Engineer: The target is YdaS, the antitoxin of the YdaST toxin-antitoxin system: MTLCDQLLKTADMFCAATGMSRARVSTIVLSGGLRIDHIEAGGDIRTKSFERAMQWFSDNWPDEASWPDGVARPAKALKLEAAE

The starting antibody Fv, numbered sequentially along its heavy (H:) and light (L:) chains, is: VH: QVQLVQSGAEVKKPGASVKVSCKASGYTSTNPEISWVRQAPGQGIEWMGWIFINTGITNYAQKVQGRVTMTTDRSTSTAYMDLRSLRSDDTAVYYCARLHTGDDGDEDNEEEKNVWGQGTTVTVSS VL: DVVMTQSPLSLPVTLGQPASISCRSSQSLADEFGITNLNWFQQRPGQSPRRLIYKISNRASGVPDRFSGSGSGTDFTLKISRVEAEDVGFYYCMQHLGEDFTFGGGTKVEIK

In silico complex, binder last:
Amino acid sequence: MTLCDQLLKTADMFCAATGMSRARVSTIVLSGGLRIDHIEAGGDIRTKSFERAMQWFSDNWPDEASWPDGVARPAKALKLEAAE
Amino acid sequence: QVQLVQSGAEVKKPGASVKVSCKASGYTSTNPEISWVRQAPGQGIEWMGWIFINTGITNYAQKVQGRVTMTTDRSTSTAYMDLRSLRSDDTAVYYCARLHTGDDGDEDNEEEKNVWGQGTTVTVSS
Amino acid sequence: DVVMTQSPLSLPVTLGQPASISCRSSQSLADEFGITNLNWFQQRPGQSPRRLIYKISNRASGVPDRFSGSGSGTDFTLKISRVEAEDVGFYYCMQHLGEDFTFGGGTKVEIK
């Protein structure tokens, strides 16, 4: 599975689980609402952009949803929690 | 018709906290995105963060990271903004709003994307 | 961090005359496909803001055609072809290139 295939599978499963649109997710993780569509159509992705996107998906993955099979999941980043 | 209705005005002392609510209704999106902004008297608009109501996924502006918590109640379609350790320069009108204007192919229509709450005045004084 | 700079800060205008407001960003707002999420908001006295323009030049629903937006890259302009009394208030540009939103400092339009 190519990096582009891994991104597409992960993004599609995320959108299905969260109800967020592909365009919105694309803007959040790739800084452009048409980036995921372009990658699906054969466009390229830089390795650092891929790593940043996959980190974001891992950090925000819904608890009730399974992570995509065959896609390596980055360990969740430590977040600074807001004080109670 | 899409509406964002906010809780009423608050007067607080420094060091206290405030929690502002924003009830969303009339939208067709399955997971609406709500932003919080504020406007100090005579000042411009400062974005504080956004939250997706049904998942609780958040992003906070760097300047308020650590003092703000945004939450939701999915059963009432209500977003909350909790600001702690209040200072006098937190005195402002706080708005919830639909700010994102993604591609025209998104599920939301233009009317859902041009909606602001009525504002909530928070006054922090000794 | 994207910085949005508006000018002028205050714009006294004569009724029926044109007005022009500038917004400049610290970096290009166009994505690699040329899409630019640059918005303009109007805030009338005592009211919540409302969106006037999205994606540089598209008028939001119900916005009169005397309002127009233009620009590219880092330089953007809101124009009012003939100022009416109801146009008094504050105007803000806003961008969302990534996950954050950034507003300009605002421009006060007032009748002189």

Analyst: All structures and outcomes here are computed predictions, not measurements.

Engineer: Is replacing H:asparagine 109 with tyrosine and L:glutamate 99 with alanine favourable for binding?

Analyst: Favourable, by prediction, so this candidate becomes the reference. Position H:109 has no steady contact either way. In CDR-L3, L:Ala99 meets the target's Ile28 as glutamate did, perhaps more comfortably without a charge. H:Ile57 also gains the target's Trp56, and H:Asp103 a salt bridge to its Arg24. Neither replacement can be credited alone.

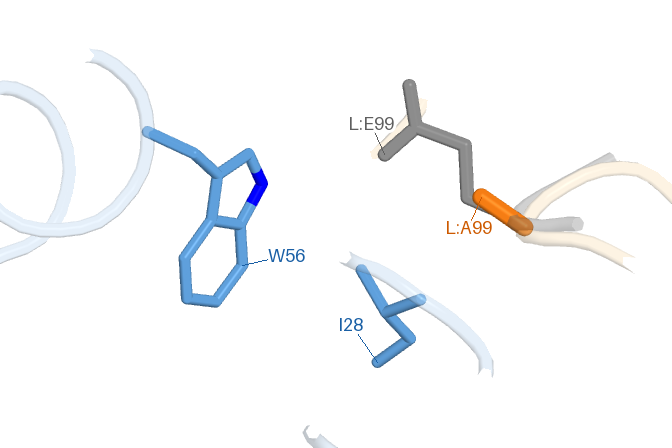
L:glutamate 99 to alanine beside Ile28 and Trp56, with the old side chain gray, the new orange and the target blue. Dashes in these pictures mark polar contacts in a single prediction; some don't hold up in repeat predictions, and the text doesn't count them.

Engineer: How does H:tryptophan 50 to phenylalanine, with L:aspartate 31 to glutamine, compare with the reference?

Analyst: It probably matches the reference, which stays. The smaller CDR-H2 ring still covers the target's Ile28. L:Gln31 gives up marginal contacts and L:Glu32 loses its salt bridge to Arg35, but new backbone hydrogen bonds from L:Phe33 to Leu34 and Arg35 may compensate.

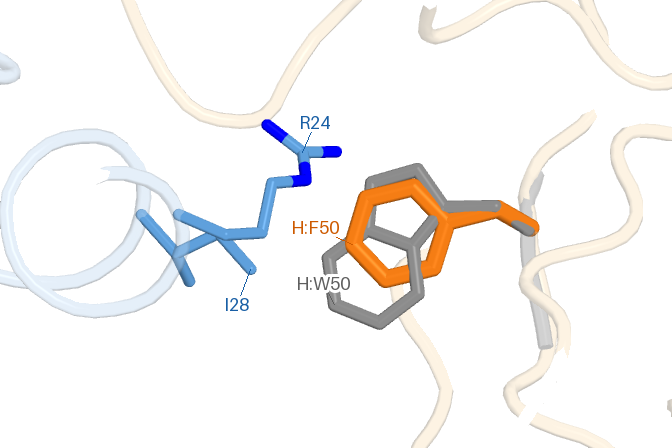
H:tryptophan 50 to phenylalanine, with the target's Arg24 and Ile28.

Engineer: Where does H:glycine 105 to aspartate, with L:leucine 97 to tyrosine, rank?

Analyst: Level with the reference in the predictions, so neither is kept. L:Tyr97 rests on the target's Ser31, which leucine only grazed. H:Asp105 finds no steady partner, and H:Asp106 loses its hydrogen bond to Ser21, so gains and losses may cancel.

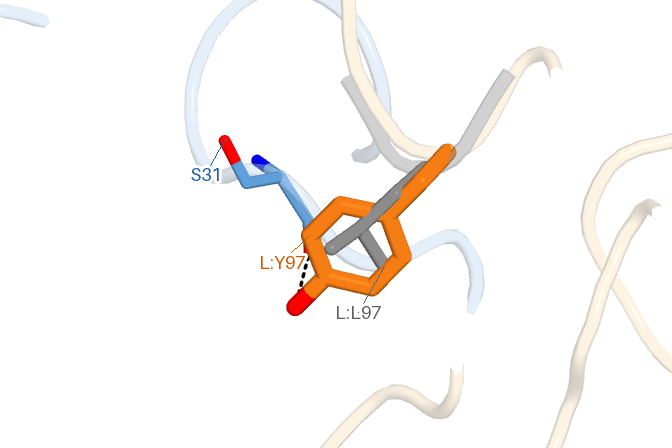
L:leucine 97 to tyrosine, with the target's Ser31.

Engineer: How would you classify H:isoleucine 57 to valine, L:alanine 30 to leucine and L:histidine 96 to glutamine together?

Analyst: Predicted to be strongly affinity-reducing. No reliable binding arrangement emerges, so the new contacts are unknown. In the reference, H:Ile57 in CDR-H2 lies against the target's Phe14, Trp56 and Asn60, while the other two touch little or nothing. That makes the shorter valine a suspect.

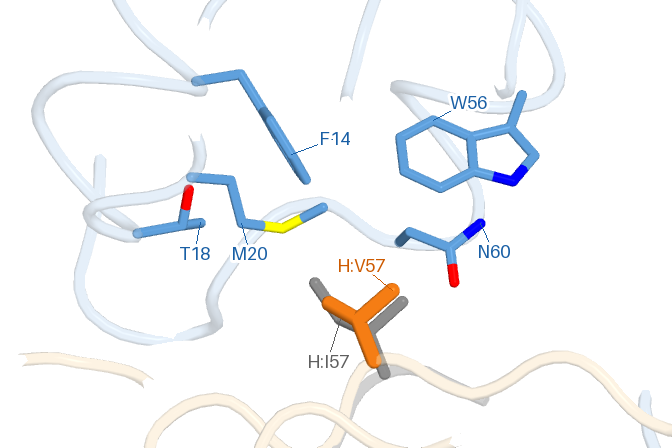
H:isoleucine 57 to valine, with the target's Phe14, Thr18, Met20, Trp56 and Asn60.

Engineer: Is the combination of H:leucine 99 to methionine, H:glycine 102 to aspartate and H:asparagine 114 to aspartate favourable?

Analyst: It is predicted to be favourable and becomes the reference. None of these CDR-H3 positions steadily touches the target before or after. L:Ile35 gains the target's Leu34, but other CDR-H3 contacts disappear, so the contacts leave the improvement unexplained.

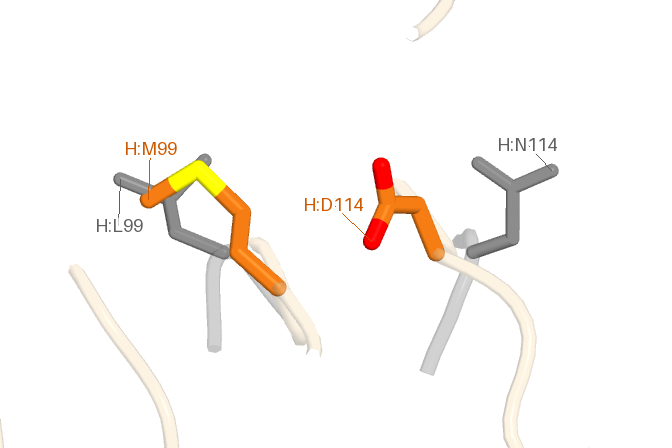
H:leucine 99 to methionine and H:asparagine 114 to aspartate, with no target residue close enough to draw.

Engineer: What is the effect of H:isoleucine 57 to valine, H:aspartate 104 to serine and L:alanine 99 to asparagine?

Analyst: This probably underperforms the reference by a wide margin. H:Val57 keeps the target's Trp56 and Asn60 but misses Phe14. H:Ser104 loosens the contact with Ala23, polar L:Asn99 only brushes Ile28, and H:Phe52 loses Ile28 too. Thinner hydrophobic packing is a plausible cause.

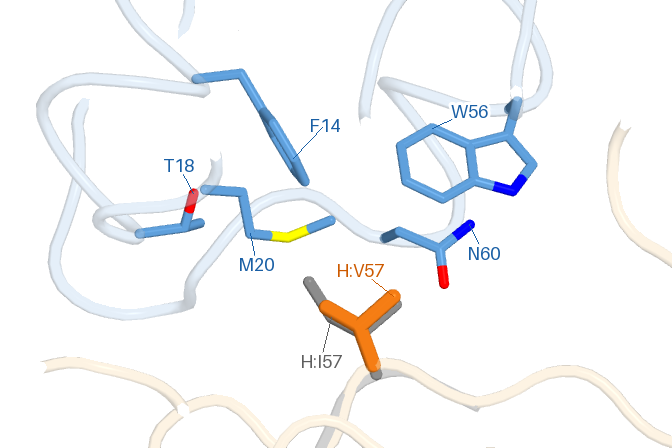
H:isoleucine 57 to valine, with the target's Phe14, Thr18, Met20, Trp56 and Asn60.

Engineer: How does L:glutamate 32 to leucine, with L:phenylalanine 33 to tryptophan, rank?

Analyst: Below the reference, as modelled. In CDR-L1, leucine cannot replace glutamate's salt bridge to the target's Arg35. Tryptophan meets the same Leu34, Arg35 and His38 as phenylalanine, so its bulk adds no partner to offset that loss.

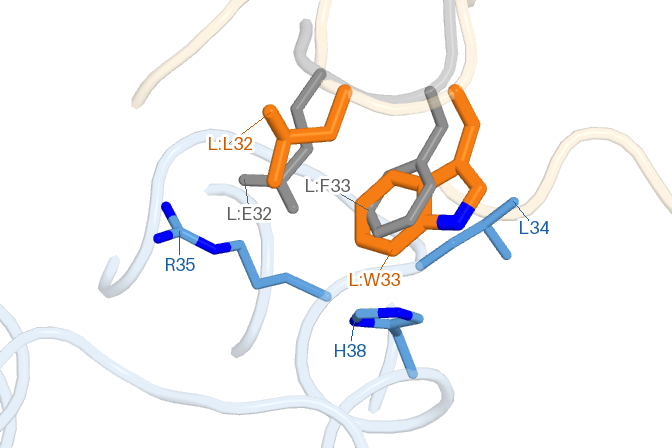
L:glutamate 32 to leucine and L:phenylalanine 33 to tryptophan, with the target's Leu34, Arg35 and His38.

Engineer: Which class fits H:threonine 30 to alanine with H:isoleucine 57 to threonine?

Analyst: Strongly affinity-reducing, by prediction. Position H:30 skims the target's Gly19 either way. H:Thr57 misses Phe14, as valine did, and L:Asp31 loses Gly32. Isoleucine's nonpolar reach seems to matter, although it is never replaced alone.

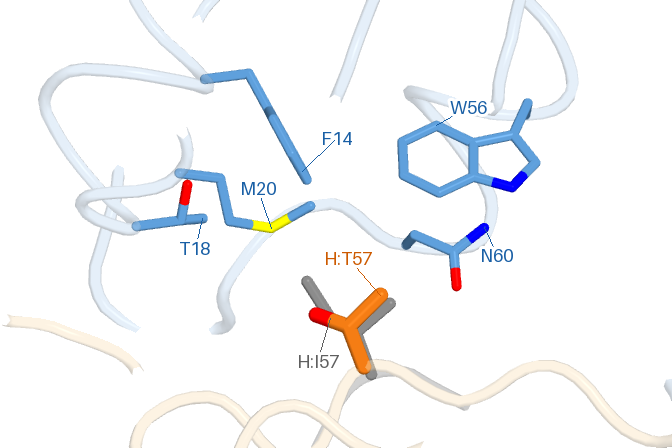
H:isoleucine 57 to threonine, with the target's Phe14, Thr18, Met20, Trp56 and Asn60.

Engineer: Are H:phenylalanine 52 to glutamine, L:leucine 97 to asparagine and L:alanine 99 to tryptophan favourable together?

Analyst: Very unfavourable in the predictions, which settle on no trustworthy complex. H:Phe52 in CDR-H2 had covered the target's Met20 and Ile28, a greasy surface ill suited to glutamine. Tryptophan might also crowd Ile28 where alanine fitted.

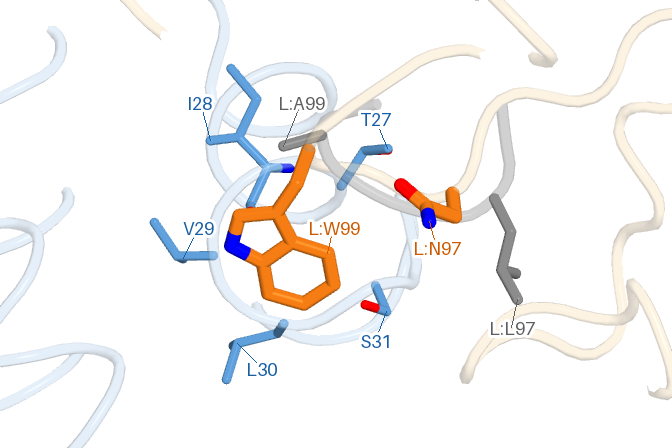
L:alanine 99 to tryptophan and L:leucine 97 to asparagine, laid onto the reference's pose beside the target's Thr27 through Ser31.

Engineer: How do H:phenylalanine 52 to isoleucine, H:threonine 101 to glutamate and L:glycine 98 to serine compare with the reference?

Analyst: They probably fall far short of it. H:Ile52 keeps the target's Met20 but loses Ile28, and H:Glu101 abandons threonine's contact with Arg24. L:Ser98 gains a backbone hydrogen bond to Arg24, but the binder shifts and H:Asn31 loses its bond to Thr18. Hydrophobicity alone may not suffice at H:52.

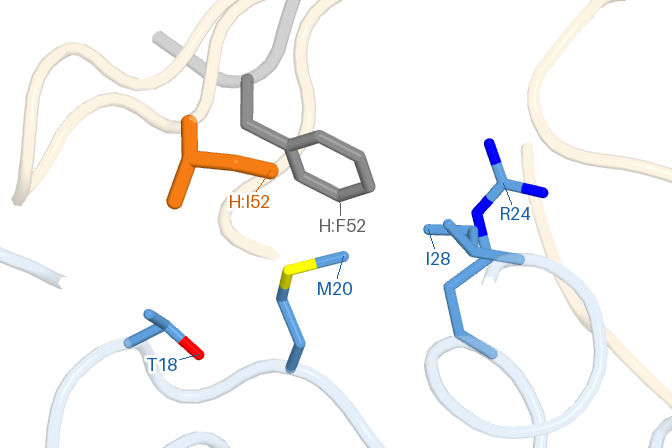
H:phenylalanine 52 to isoleucine, with the target's Thr18, Met20, Arg24 and Ile28.

Engineer: Where would you place H:phenylalanine 52 to leucine, L:phenylalanine 33 to tyrosine and L:phenylalanine 101 to glycine?

Analyst: Far below the reference in predicted binding. H:Leu52 touches the target's Thr18 and Met20 but misses Ile28, suggesting the ring is needed to span that patch. L:Tyr33 adds a hydrogen bond to His38, yet L:Gly101 gives up a faint Arg24 contact, and hydrogen bonds to Thr18 and Thr27 disappear.

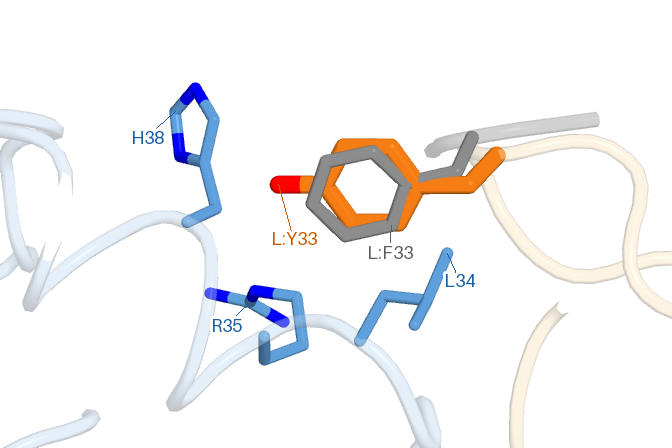
L:phenylalanine 33 to tyrosine, with the target's Leu34, Arg35 and His38.

Engineer: How would you classify H:glycine 105 to tyrosine, H:glutamate 112 to glycine and L:leucine 97 to tyrosine?

Analyst: Expected to be affinity-reducing. L:Tyr97 again meets the target's Ser31, and neither heavy-chain position makes steady contact before or after. H:Asp103 loses its salt bridge to Arg24, perhaps because moving the flexible glycine reshapes CDR-H3.

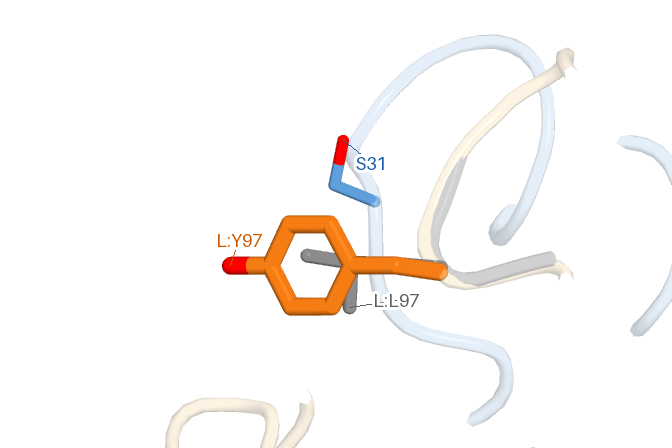
L:leucine 97 to tyrosine, with the target's Ser31.

Engineer: Is H:aspartate 103 to leucine, with L:phenylalanine 33 to tyrosine, favourable?

Analyst: It is predicted to be very unfavourable. The aspartate touched the target's Ala23, paired with Arg24 and hydrogen-bonded to Thr27; leucine holds none of them. L:Tyr33 bonds to His38 but loses Arg35, and H:Phe52 slips off Ile28. Losing the polar anchor probably contributes.

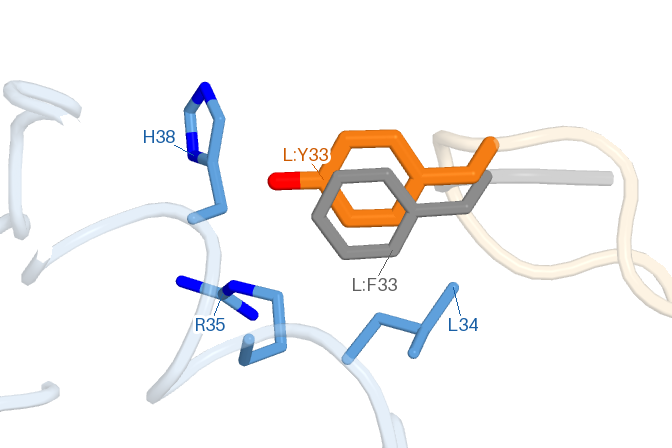
L:phenylalanine 33 to tyrosine, with the target's Leu34, Arg35 and His38.

Engineer: What about H:lysine 113 to isoleucine, L:leucine 29 to isoleucine and L:phenylalanine 33 to leucine?

Analyst: This probably outperforms the reference, and it takes over. Positions H:113 and L:29 still make no steady contact. L:Leu33 keeps the target's Leu34 and His38 while releasing Arg35. The binder shifts, bringing H:Thr30 and H:Asn31 onto Gly19 and packing H:Glu33 against Arg24, although H:Asp103 loses its salt bridge. The gain may come from this overall reseating.

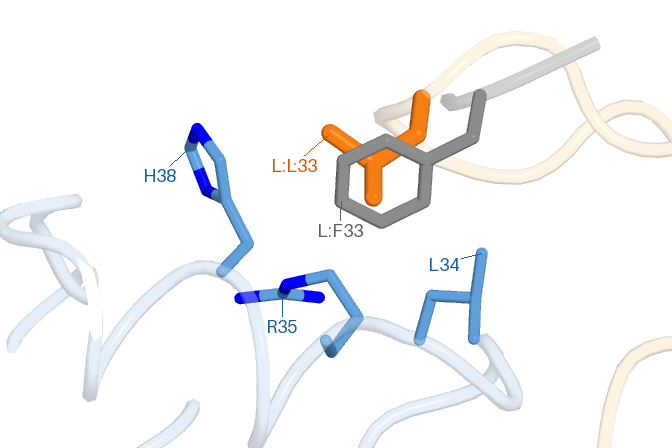
L:phenylalanine 33 to leucine, with the target's Leu34, Arg35 and His38.

Engineer: How does H:tyrosine 109 to serine, with L:leucine 33 to phenylalanine, rank?

Analyst: Below the reference, by prediction. H:Tyr109 now lies against the target's Ala23, Gly33 and Leu34, and serine loses them all. L:Phe33 regains Arg35, but H:Glu33 and L:Phe101 stop packing against Arg24. Either replacement could be responsible.

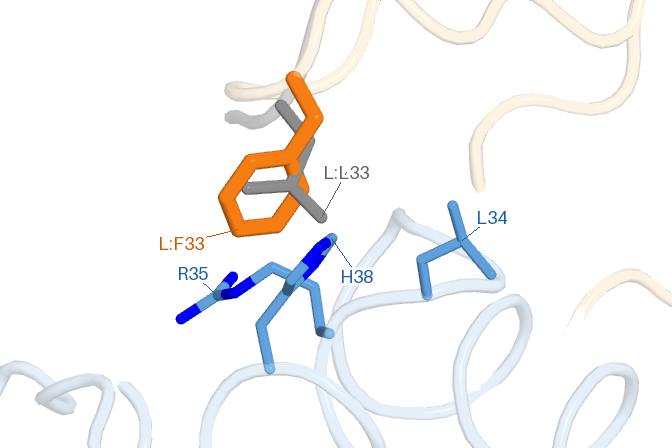
L:leucine 33 to phenylalanine, with the target's Leu34, Arg35 and His38.

Engineer: Which class fits H:glutamate 33 to tyrosine with H:tyrosine 109 to glutamine?

Analyst: Predicted to be strongly affinity-reducing, with no dependable binding arrangement. The replacements remove both CDR-H1's salt bridge to the target's Arg24 and the ring against Ala23, Gly33 and Leu34. Both losses may matter.

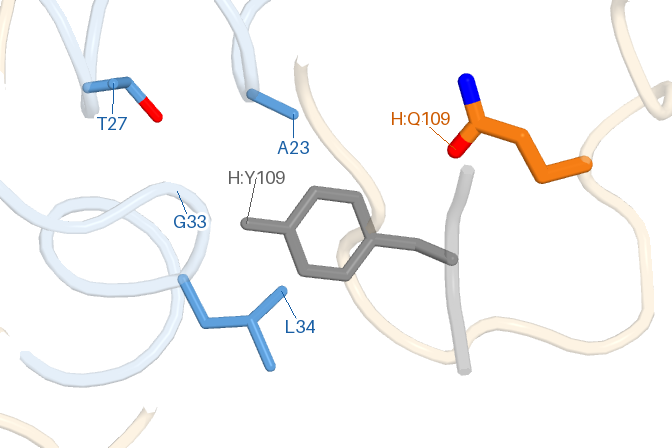
H:tyrosine 109 to glutamine, laid onto the reference's pose beside the target's Ala23, Thr27, Gly33 and Leu34.

Engineer: Which design is best overall?

Analyst: The current reference, with a confidently modelled interface and far better predicted binding than the start. It carries H:Met99, H:Asp102, H:Tyr109, H:Ile113, H:Asp114, L:Ile29, L:Leu33 and L:Ala99: VH: QVQLVQSGAEVKKPGASVKVSCKASGYTSTNPEISWVRQAPGQGIEWMGWIFINTGITNYAQKVQGRVTMTTDRSTSTAYMDLRSLRSDDTAVYYCARMHTDDDGDEDYEEEIDVWGQGTTVTVSS VL: DVVMTQSPLSLPVTLGQPASISCRSSQSIADELGITNLNWFQQRPGQSPRRLIYKISNRASGVPDRFSGSGSGTDFTLKISRVEAEDVGFYYCMQHLGADFTFGGGTKVEIK

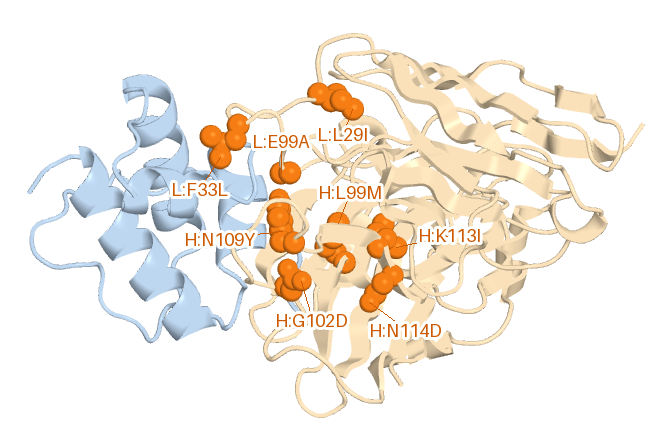
The final complex, with the target pale blue, the binder pale orange and the replaced side chains as orange spheres.

Engineer: What does this target want from a binder?

Analyst: The predictions favour hydrophobic cover for its helical face: H:Ile57 reaching Phe14, the H:Phe52 ring spanning Met20 and Ile28, and an aromatic at H:50 with small L:Ala99 beside Ile28. Around Leu34 they favour H:Tyr109 and compact, nonpolar L:Leu33.

They also favour acidic partners for its arginines, with H:Glu33 and H:Glu111 at Arg24 and L:Glu32 at Arg35. Polar side chains hold its backbone: H:Thr30 at Gly19, H:Asn31 at Thr18, and H:Asp103 at Arg22 and Ala23.

Since replacements always come in groups, each preference is an inference. The predictions argue against shortening H:Ile57, removing the rings at H:52 and H:109, enlarging L:33, or trading the interface acids for hydrophobic residues.